# Design review: a minibinder against a Bacillales ferritin-like protein

## The covered surface

The binder covers a helical face of a ferritin-like protein from Bacillales, where aromatic and aliphatic side chains lie among histidines and acidic residues. It also reaches the target's C-terminal segment.

Target sequence: MKEELDAFHQIFTTTKEAIERFMAMLTPVIENAEDDHERLYYHHIYEEEEQRLSRLDVLIPLIEKFQDETDEGLFSPSNNAFNRLLQELNLEKFGLHNFIEHVDLALFSFTDEERQTLLKELRKDAYEGYQYVKEKLAEINARFDHDYADPHAHHDEHRDHLADMPSAGSSHEEVQPVAHKKKGFTVGSLIQ

The starting binder has 64 residues in three helices, with a loop joining the second to the third.

Starting sequence: SLEEELERELDKVAARYNAKGEPSDYDTYRAFSEMRMILMKYGINPRGVSFKDLYEYLEEKAKQ

Predicted complex (target, then binder):
Amino acid sequence: MKEELDAFHQIFTTTKEAIERFMAMLTPVIENAEDDHERLYYHHIYEEEEQRLSRLDVLIPLIEKFQDETDEGLFSPSNNAFNRLLQELNLEKFGLHNFIEHVDLALFSFTDEERQTLLKELRKDAYEGYQYVKEKLAEINARFDHDYADPHAHHDEHRDHLADMPSAGSSHEEVQPVAHKKKGFTVGSLIQ
Amino acid sequence: SLEEELERELDKVAARYNAKGEPSDYDTYRAFSEMRMILMKYGINPRGVSFKDLYEYLEEKAKQ
Repeated sequence: MKEELDAFHQIFTTTKEAIERFMAMLTPVIENAEDDHERLYYHHIYEEEEQRLSRLDVLIPLIEKFQDETDEGLFSPSNNAFNRLLQELNLEKFGLHNFIEHVDLALFSFTDEERQTLLKELRKDAYEGYQYVKEKLAEINARFDHDYADPHAHHDEHRDHLADMPSAGSSHEEVQPVAHKKKGFTVGSLIQ
Repeated sequence: SLEEELERELDKVAARYNAKGEPSDYDTYRAFSEMRMILMKYGINPRGVSFKDLYEYLEEKAKQ
């Protein structure tokens, strides 16, 4: 468990710093927004990430507590503190997914080199961290399948669109034409 | 076709948004985020669709 705990600590410490940098980038966007819908949109993103920072302030010390532990018996489903650690890690795995979604939307929104460079860096680190946490939590859960039944086992593919993004890793600044076939009335006003 | 799939996904978002009766500012933010993610999935740059256009799409679907 020590190797995994060290990696989790590094991932979520890096994520905390990434969120702070992302929020700092959004501050002038919110302050200078002329459109009320735009201002509200980025304000909600900012607030969601601020709430995630608060959750990371709970998770990181919990990881550190177990990093200092030498008794391997405490890494067990029968230990309530360990179960809480796993729950918080799983929550912040989904938090990483949501952060990546915010970064992807920003990559399409802010095309200047400075913000593109920042956002690509944040995305790379967050995506690598997400994949690691997802993989390791699955391994930990499989290790303990013999020790407990999970009555609400969830398939993680439910909201995982990160690998399906058509422009991942490429910048696309062009508006792509939509092939026209519709019989419905209104999609044209959205695409023009 | 991709167009039919795009329209169906956007319409699902609009249907959920309009089913709430009195959508909050948070509901509007979520709908915008979902529509922009759908656009990206289908290779459409969300910069080409203003927040006003997204809001008008939601309003037009409420009339149907």

All structures and binding outcomes here are computed predictions, and none comes from an experiment. Each design applies its edits to the baseline, meaning the best design up to that point. Edits always refer to binder residues.

## The helical face and its borders

The first design, D25E/M37L, edits helix 2, where D25 rests against target L40 and M37 against target L105 and M165. One would expect this variant to bind more tightly than the starting design, and it becomes the baseline. The binder shifts: E25 stays on target L40, L37 meets target E101 and L105, and binder R36 gains a hydrogen bond to the backbone of target L105. The shorter, branched leucine may seat the helix better, though neither edit is tested alone.

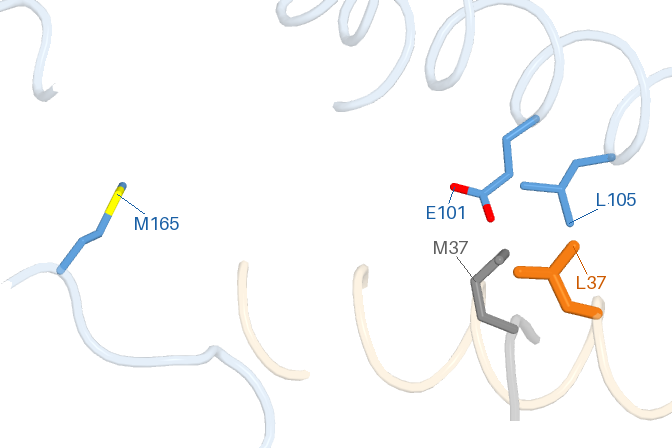
M37L beside target E101, L105 and M165, with the old side chain gray, the new one orange and target residues blue. These views use one predicted model apiece and draw its polar contacts as dashes; the discussion ignores those that don't recur across predictions.

Y26V/F32W/R36Q also edits helix 2. Y26 grazes target H44 and E48, F32 lies against target H37 and Y41, and R36 contacts target Y41 and F108 while hydrogen bonding to S109 and the L105 backbone. The model predicts greatly impaired binding, so the baseline stands. No reliable pose emerges. Shortening two side chains while enlarging a third could spoil the fit along the helix, but the effects cannot be separated.

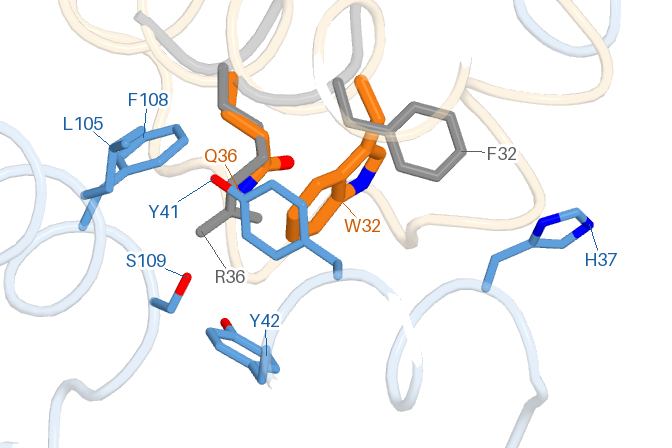
R36Q and F32W, laid onto the earlier pose, near target H37, Y41, L105, F108 and S109.

P46R/Y57I replaces a loop proline touching target F108 and a helix 3 tyrosine touching target F185. The pair likely makes a far looser binder and is dropped. The model cannot place this variant with confidence. Both edits remove a ring that lies against a phenylalanine, and losing proline may also make the loop more flexible.

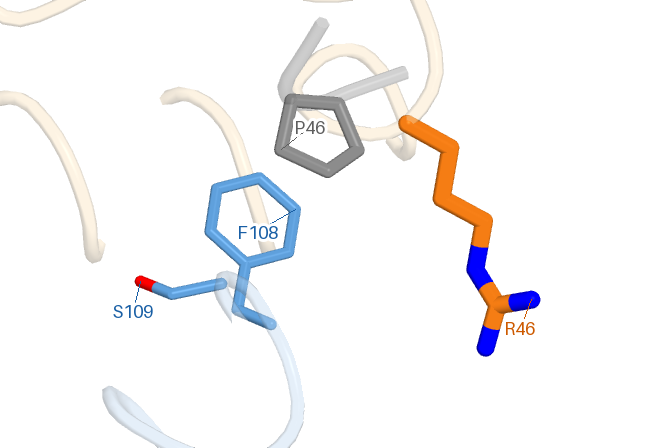
P46R with target F108 and S109.

L2V/L10R changes helix 1, where L2 brushes target I191 and L10 sits against target F185. The predicted binding outlook is strongly negative, and neither edit is kept. There is no dependable pose to inspect, but a charged arginine is plausibly a poor substitute for leucine at a hydrophobic contact.

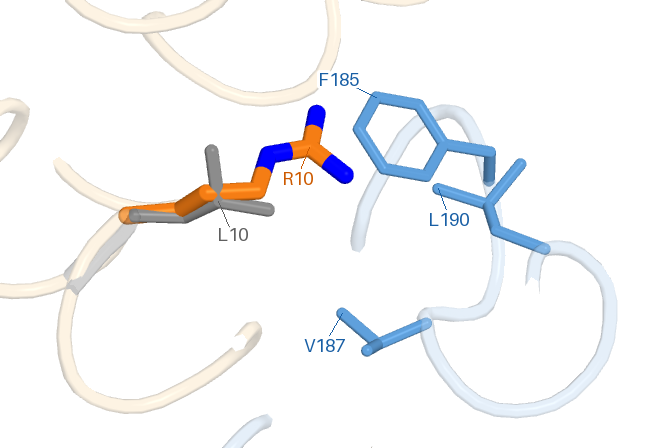
L10R, laid onto the earlier pose, near target F185, V187 and L190.

E25D/S33M/I44V restores the original aspartate beside target L40, replaces a helix 2 serine that hydrogen bonds to target Y41, and trims a loop residue touching target L190. One would expect much tighter binding, and all three edits enter the baseline. D25 and V44 keep the same partners, while M33 lies against target L105. Binder M40 picks up target M165 and binder E56 picks up target K183, although R36 loses its bond to the target backbone. Methionine may fill nonpolar space that serine cannot reach, but its share of the gain is unknown.

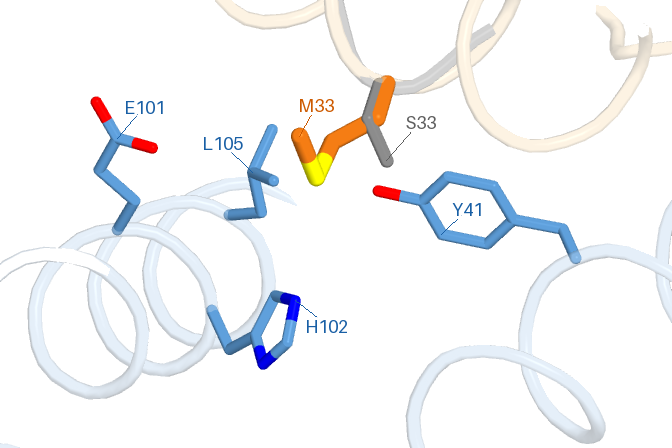
S33M near target Y41, E101, H102 and L105, with the old binder laid onto the new pose.

In E7R/L37I/P46R, the outgoing residues touch target V187 from helix 1, L105 from helix 2 and F108 from the loop, respectively. The model output is impaired binding, and the baseline holds. In a shifted pose, R7 keeps target V187, I37 meets target E101 and L105, and R46 only skims F108. Despite new packing elsewhere, hydrogen bonds from binder Y26 to target E48 and binder Y29 to target H102 disappear, which may explain the decline. Both designs containing P46R fare worse, though neither isolates it.

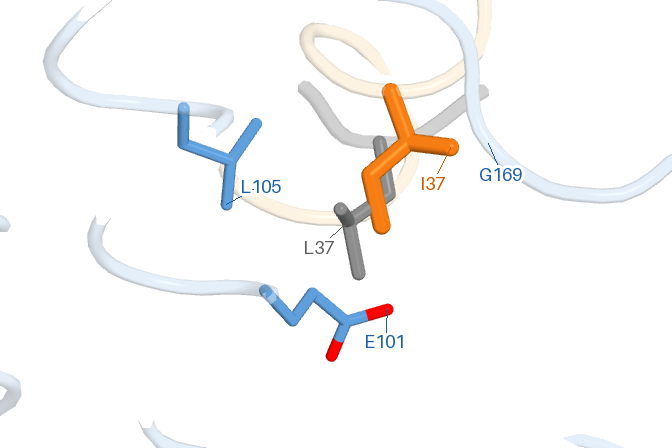
L37I with target E101, L105 and G169.

## Around target H37

F51Y/E60Y edits helix 3, where F51 nestles among target H37, E38, Y41 and Y42, and E60 touches target K183. The result is likely a much looser binder, and it is set aside. Y51 keeps those neighbors and adds a hydrogen bond to target Y42, but Y60 finds no lasting partner. Binder L10 and L54 lose target F185, and binder E56 loses K183. The added bond apparently cannot offset reduced contact with the C-terminal segment.

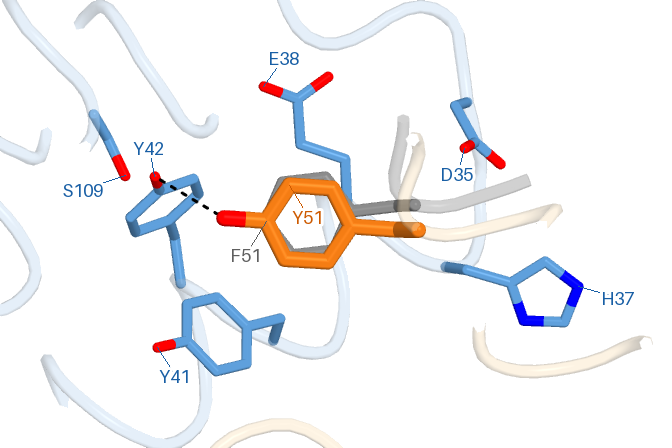
F51Y among target H37, E38, Y41 and Y42.

R47N/Y55H changes a loop arginine that just reaches target T111 and a helix 3 tyrosine resting on target H37. The binding outlook is likely positive, and both edits carry forward. N47 lies against target F108 and V175, while H55 keeps H37. Binder Y26 now contacts target E48, binder R30 forms a salt bridge with that same glutamate, and binder M33 reaches target E101. The smaller side chains may let helix 2 settle more closely, with either edit potentially responsible.

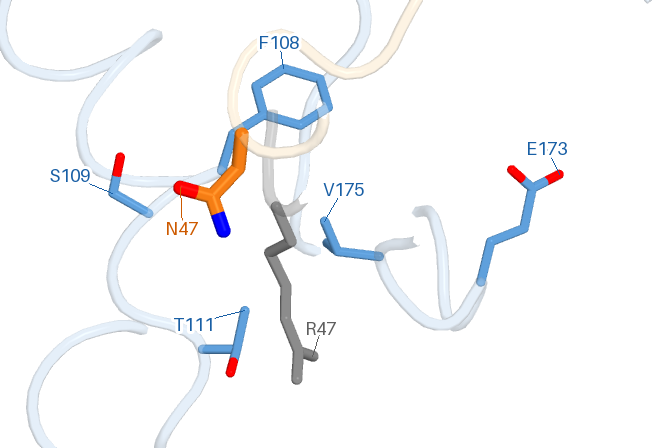
R47N near target F108, T111 and V175.

L10K/F32H/Y57D alters all three helices. L10 and Y57 both touch target F185, and F32 touches target H37 and Y41. One would expect far weaker binding, so the baseline is unchanged. H32 retains its partners, but K10 and D57 make no stable target contact. The binder shifts, and its L2 and E3 lose target V187, G188 and I191. Placing charges where nonpolar surfaces meet F185 is a plausible cause.

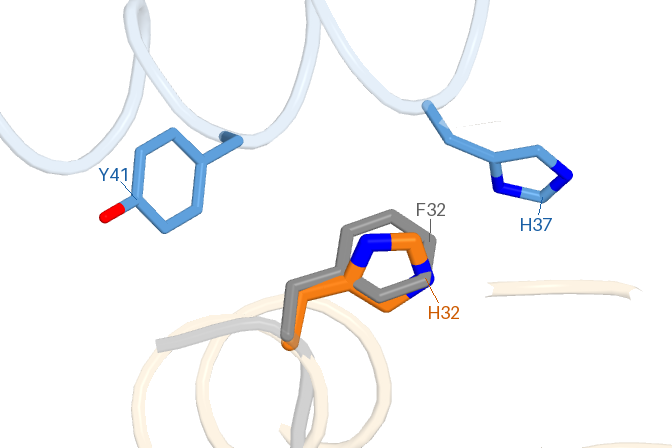
F32H beside target H37 and Y41, with the old binder laid onto the new pose.

## The target's C-terminal segment

E3I/E60D edits both ends of the binder. E3 lies along target V187, G188 and I191 and hydrogen bonds to the G188 backbone, while E60 touches target K183. The model predicts essentially unaltered binding, and the baseline is retained. I3 keeps the packing without the hydrogen bond, and the shorter D60 scarcely reaches K183. That bond seems dispensable when a nonpolar side chain covers the same patch.

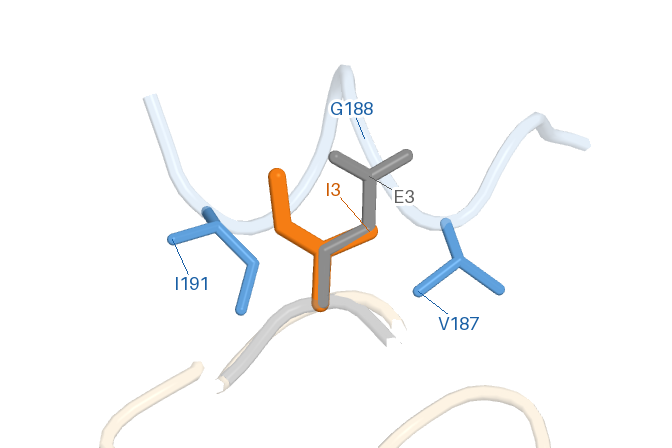
E3I beside target V187, G188 and I191, with the old binder laid onto the new pose.

K41R/E56W replaces a helix 2 lysine with no consistent target partner and a helix 3 glutamate that touches target K183 and G184, hydrogen bonding to the latter's backbone. This likely makes the binder much looser, and the edits are discarded. R41 grazes target H161, and W56 keeps only the packing against G184. Binder L10, M33 and P46 lose target F185, E101 and L105, respectively. A bulky indole probably cannot reproduce glutamate's polar fit beside a lysine and the adjoining backbone.

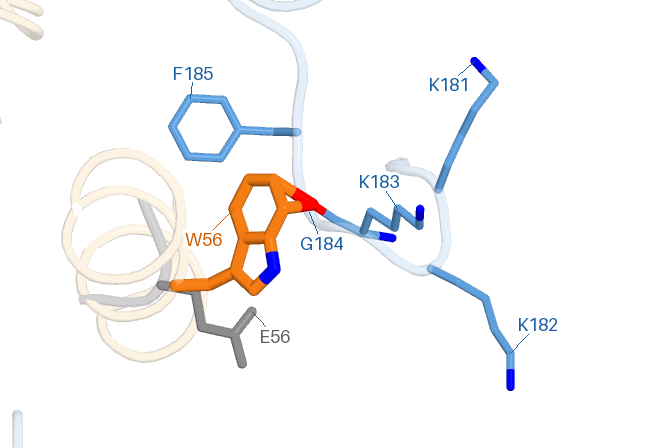
E56W along target K181, K182, K183, G184 and F185.

E3W/D25E changes the helix 1 glutamate on target V187, G188 and I191, along with the aspartate on target L40. The computed binding outlook is sharply negative, and the baseline stays. E25 still touches L40, but the pose moves, W3 has no persistent contact, and binder L2 and L6 leave target I191. Since D25E appears earlier in an improved design, suspicion falls on tryptophan, which may be too large for a site that accepts isoleucine.

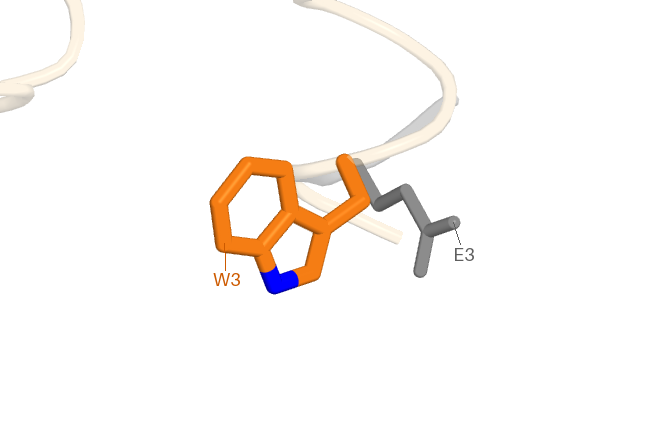
E3W, with the old binder laid onto the new pose and no target residue drawn.

E3D/N45D/E56D shortens the glutamates that bond to the target backbone at G188 and G184, and puts a charge on the loop residue touching target F108. One would expect much weaker binding, and none of the edits is adopted. The binder shifts, D3 and D56 lose regular contact, D45 only brushes F108, and binder L2 and L6 again leave target I191. Aspartate preserves glutamate's charge, so reach or its lower helix propensity may be the issue at positions 3 and 56.

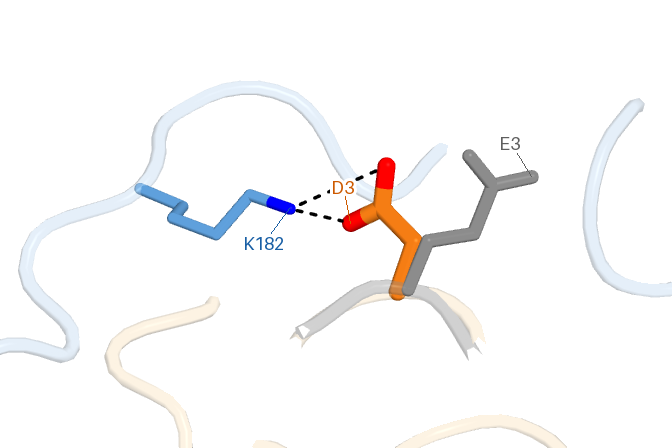
E3D with target K182, the old binder laid onto the new pose.

## Around target F108 and S109

R36G/N45D removes the helix 2 side chain that hydrogen bonds to target Y41 and S109 and lies against Y41 and L105. It also changes the loop asparagine on target F108. The model indicates impaired binding, so the baseline remains. G36 makes only glancing contact with target L105 and F108, as does D45 with target K183. In the shifted pose, helix 1 gives up contacts at target G188 and I191 and gains others at V178, F185 and L190. This rearrangement may partly cushion the loss of arginine.

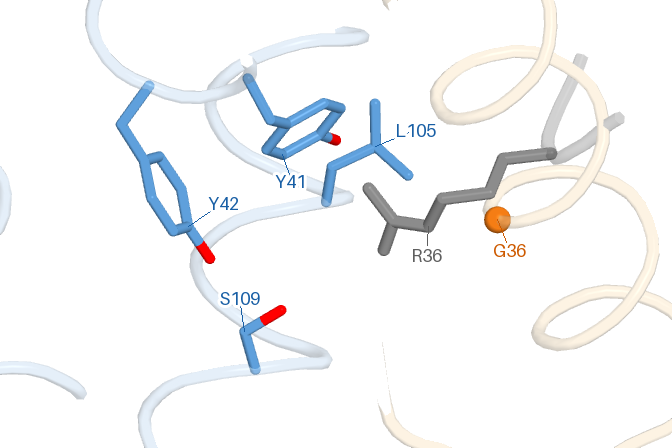
R36G with target Y41, Y42, L105 and S109.

R36I/E56I puts isoleucine in place of the arginine bonded to target Y41 and S109 and the glutamate bonded to target G184. The binder is likely far looser, and the pair is rejected. Its placement is too uncertain to assign contacts. Isoleucine's side chain cannot hydrogen bond, so the design plausibly gives up polar anchors in separate regions at once.

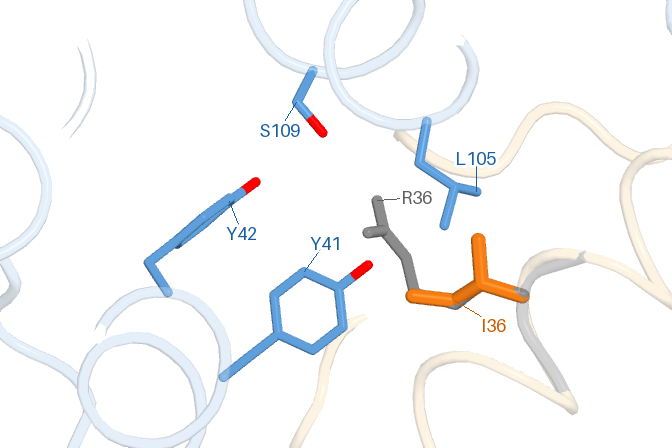
R36I, laid onto the earlier pose, near target Y41, Y42, L105 and S109.

D25F/N45D/H55W edits residues touching target L40, F108 and H37, respectively. The binding outlook is likely very negative, and the baseline is kept. No trustworthy pose is available to explain why. The larger rings may crowd the helical face, and N45D, which appears only in poorer designs, may contribute.

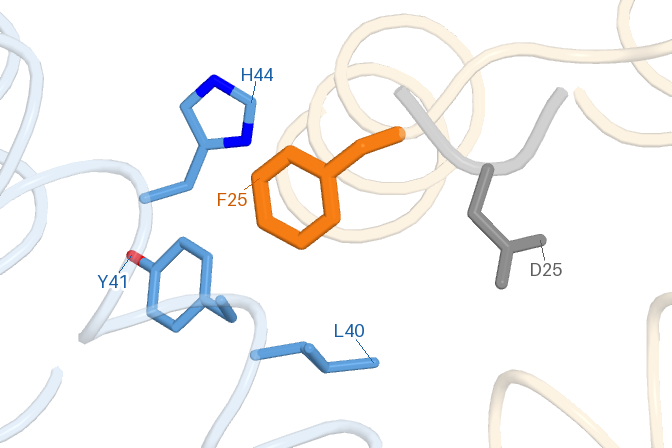
D25F with target L40, Y41 and H44.

N45M/E56Q changes the loop contact with target F108 and the helix 3 contact with target K183 and G184. One would expect this variant to bind far more weakly, and it is not carried forward. The model settles on no convincing pose. Glutamine keeps glutamate's length, so charge near K183 may matter, but methionine could equally disturb a loop shape that asparagine supports.

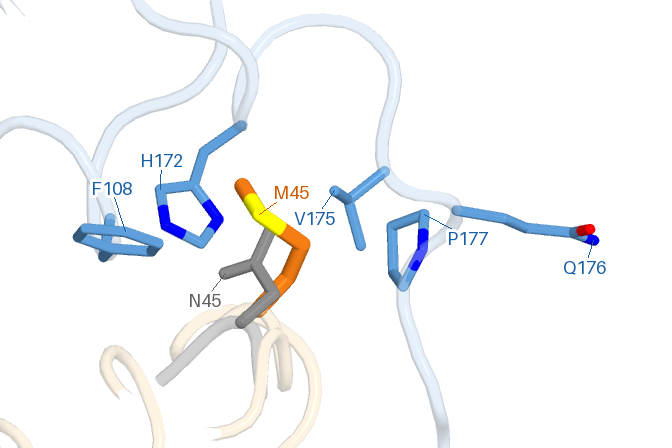
N45M near target F108, H172, V175, Q176 and P177.

R36F/E60L replaces the arginine that spans target Y41, L105 and S109 and the glutamate on target K183. The model output is severely impaired binding, leaving the baseline in place. F36 lies against target Y41 and F108 without hydrogen bonds. The pose shifts, L60 meets target I191, and binder L2 and E3 lose contacts at target V187, G188 and I191. The new hydrophobic contacts seem a poor exchange for arginine's bonds and the seating of helix 1.

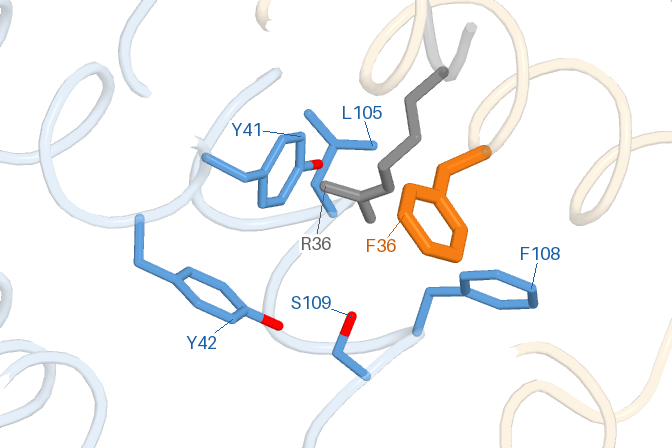
R36F with target Y41, Y42, L105, F108 and S109.

## The whole interface

The best design overall is the baseline established by R47N/Y55H. It carries S33M/M37L/I44V/R47N/Y55H relative to the start and is predicted to bind much more tightly, with a confidently modelled interface.

Final sequence: SLEEELERELDKVAARYNAKGEPSDYDTYRAFMEMRLILMKYGVNPNGVSFKDLHEYLEEKAKQ

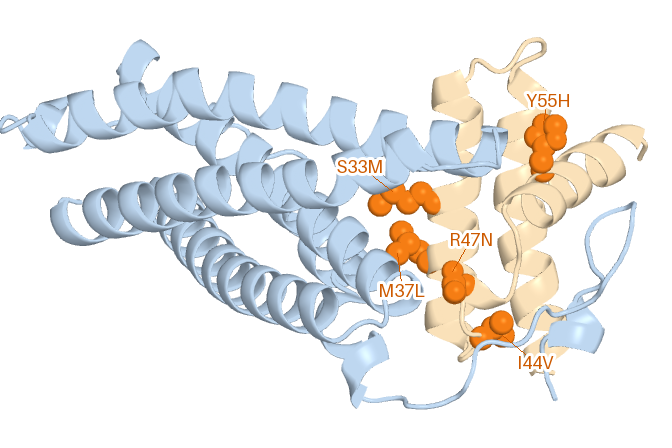
The final complex, with the target pale blue, the binder pale orange and side chains that differ from the start as orange spheres.

On the helical face, the predictions favor aromatic and aliphatic packing supported by polar bonds. Binder F32 and F51 cover target H37 and Y41, with H55 alongside, while binder Y26, Y29 and R30 engage target E48. Binder M33, L37 and M40 supply nonpolar bulk along target E101 to F108. Arginine is favored at binder position 36, probably because it both packs and hydrogen bonds. In the binder loop, N45, P46 and N47 are the preferred neighbors for target F108.

At the C-terminal segment, the predictions favor hydrophobic cover from binder L10, L54 and Y57 on target F185, and from binder L2 and L6 on target I191. Binder position 56 does best as glutamate, while position 3 accepts glutamate or isoleucine.

Because every design combines edits, these preferences are inferences. The predictions argue against charges at binder positions 10 and 57, tryptophan or aspartate at 3, aspartate at 45, arginine at 46, and replacing R36 or E56. They favor a binder that keeps hold of the helical face and the C-terminal segment together.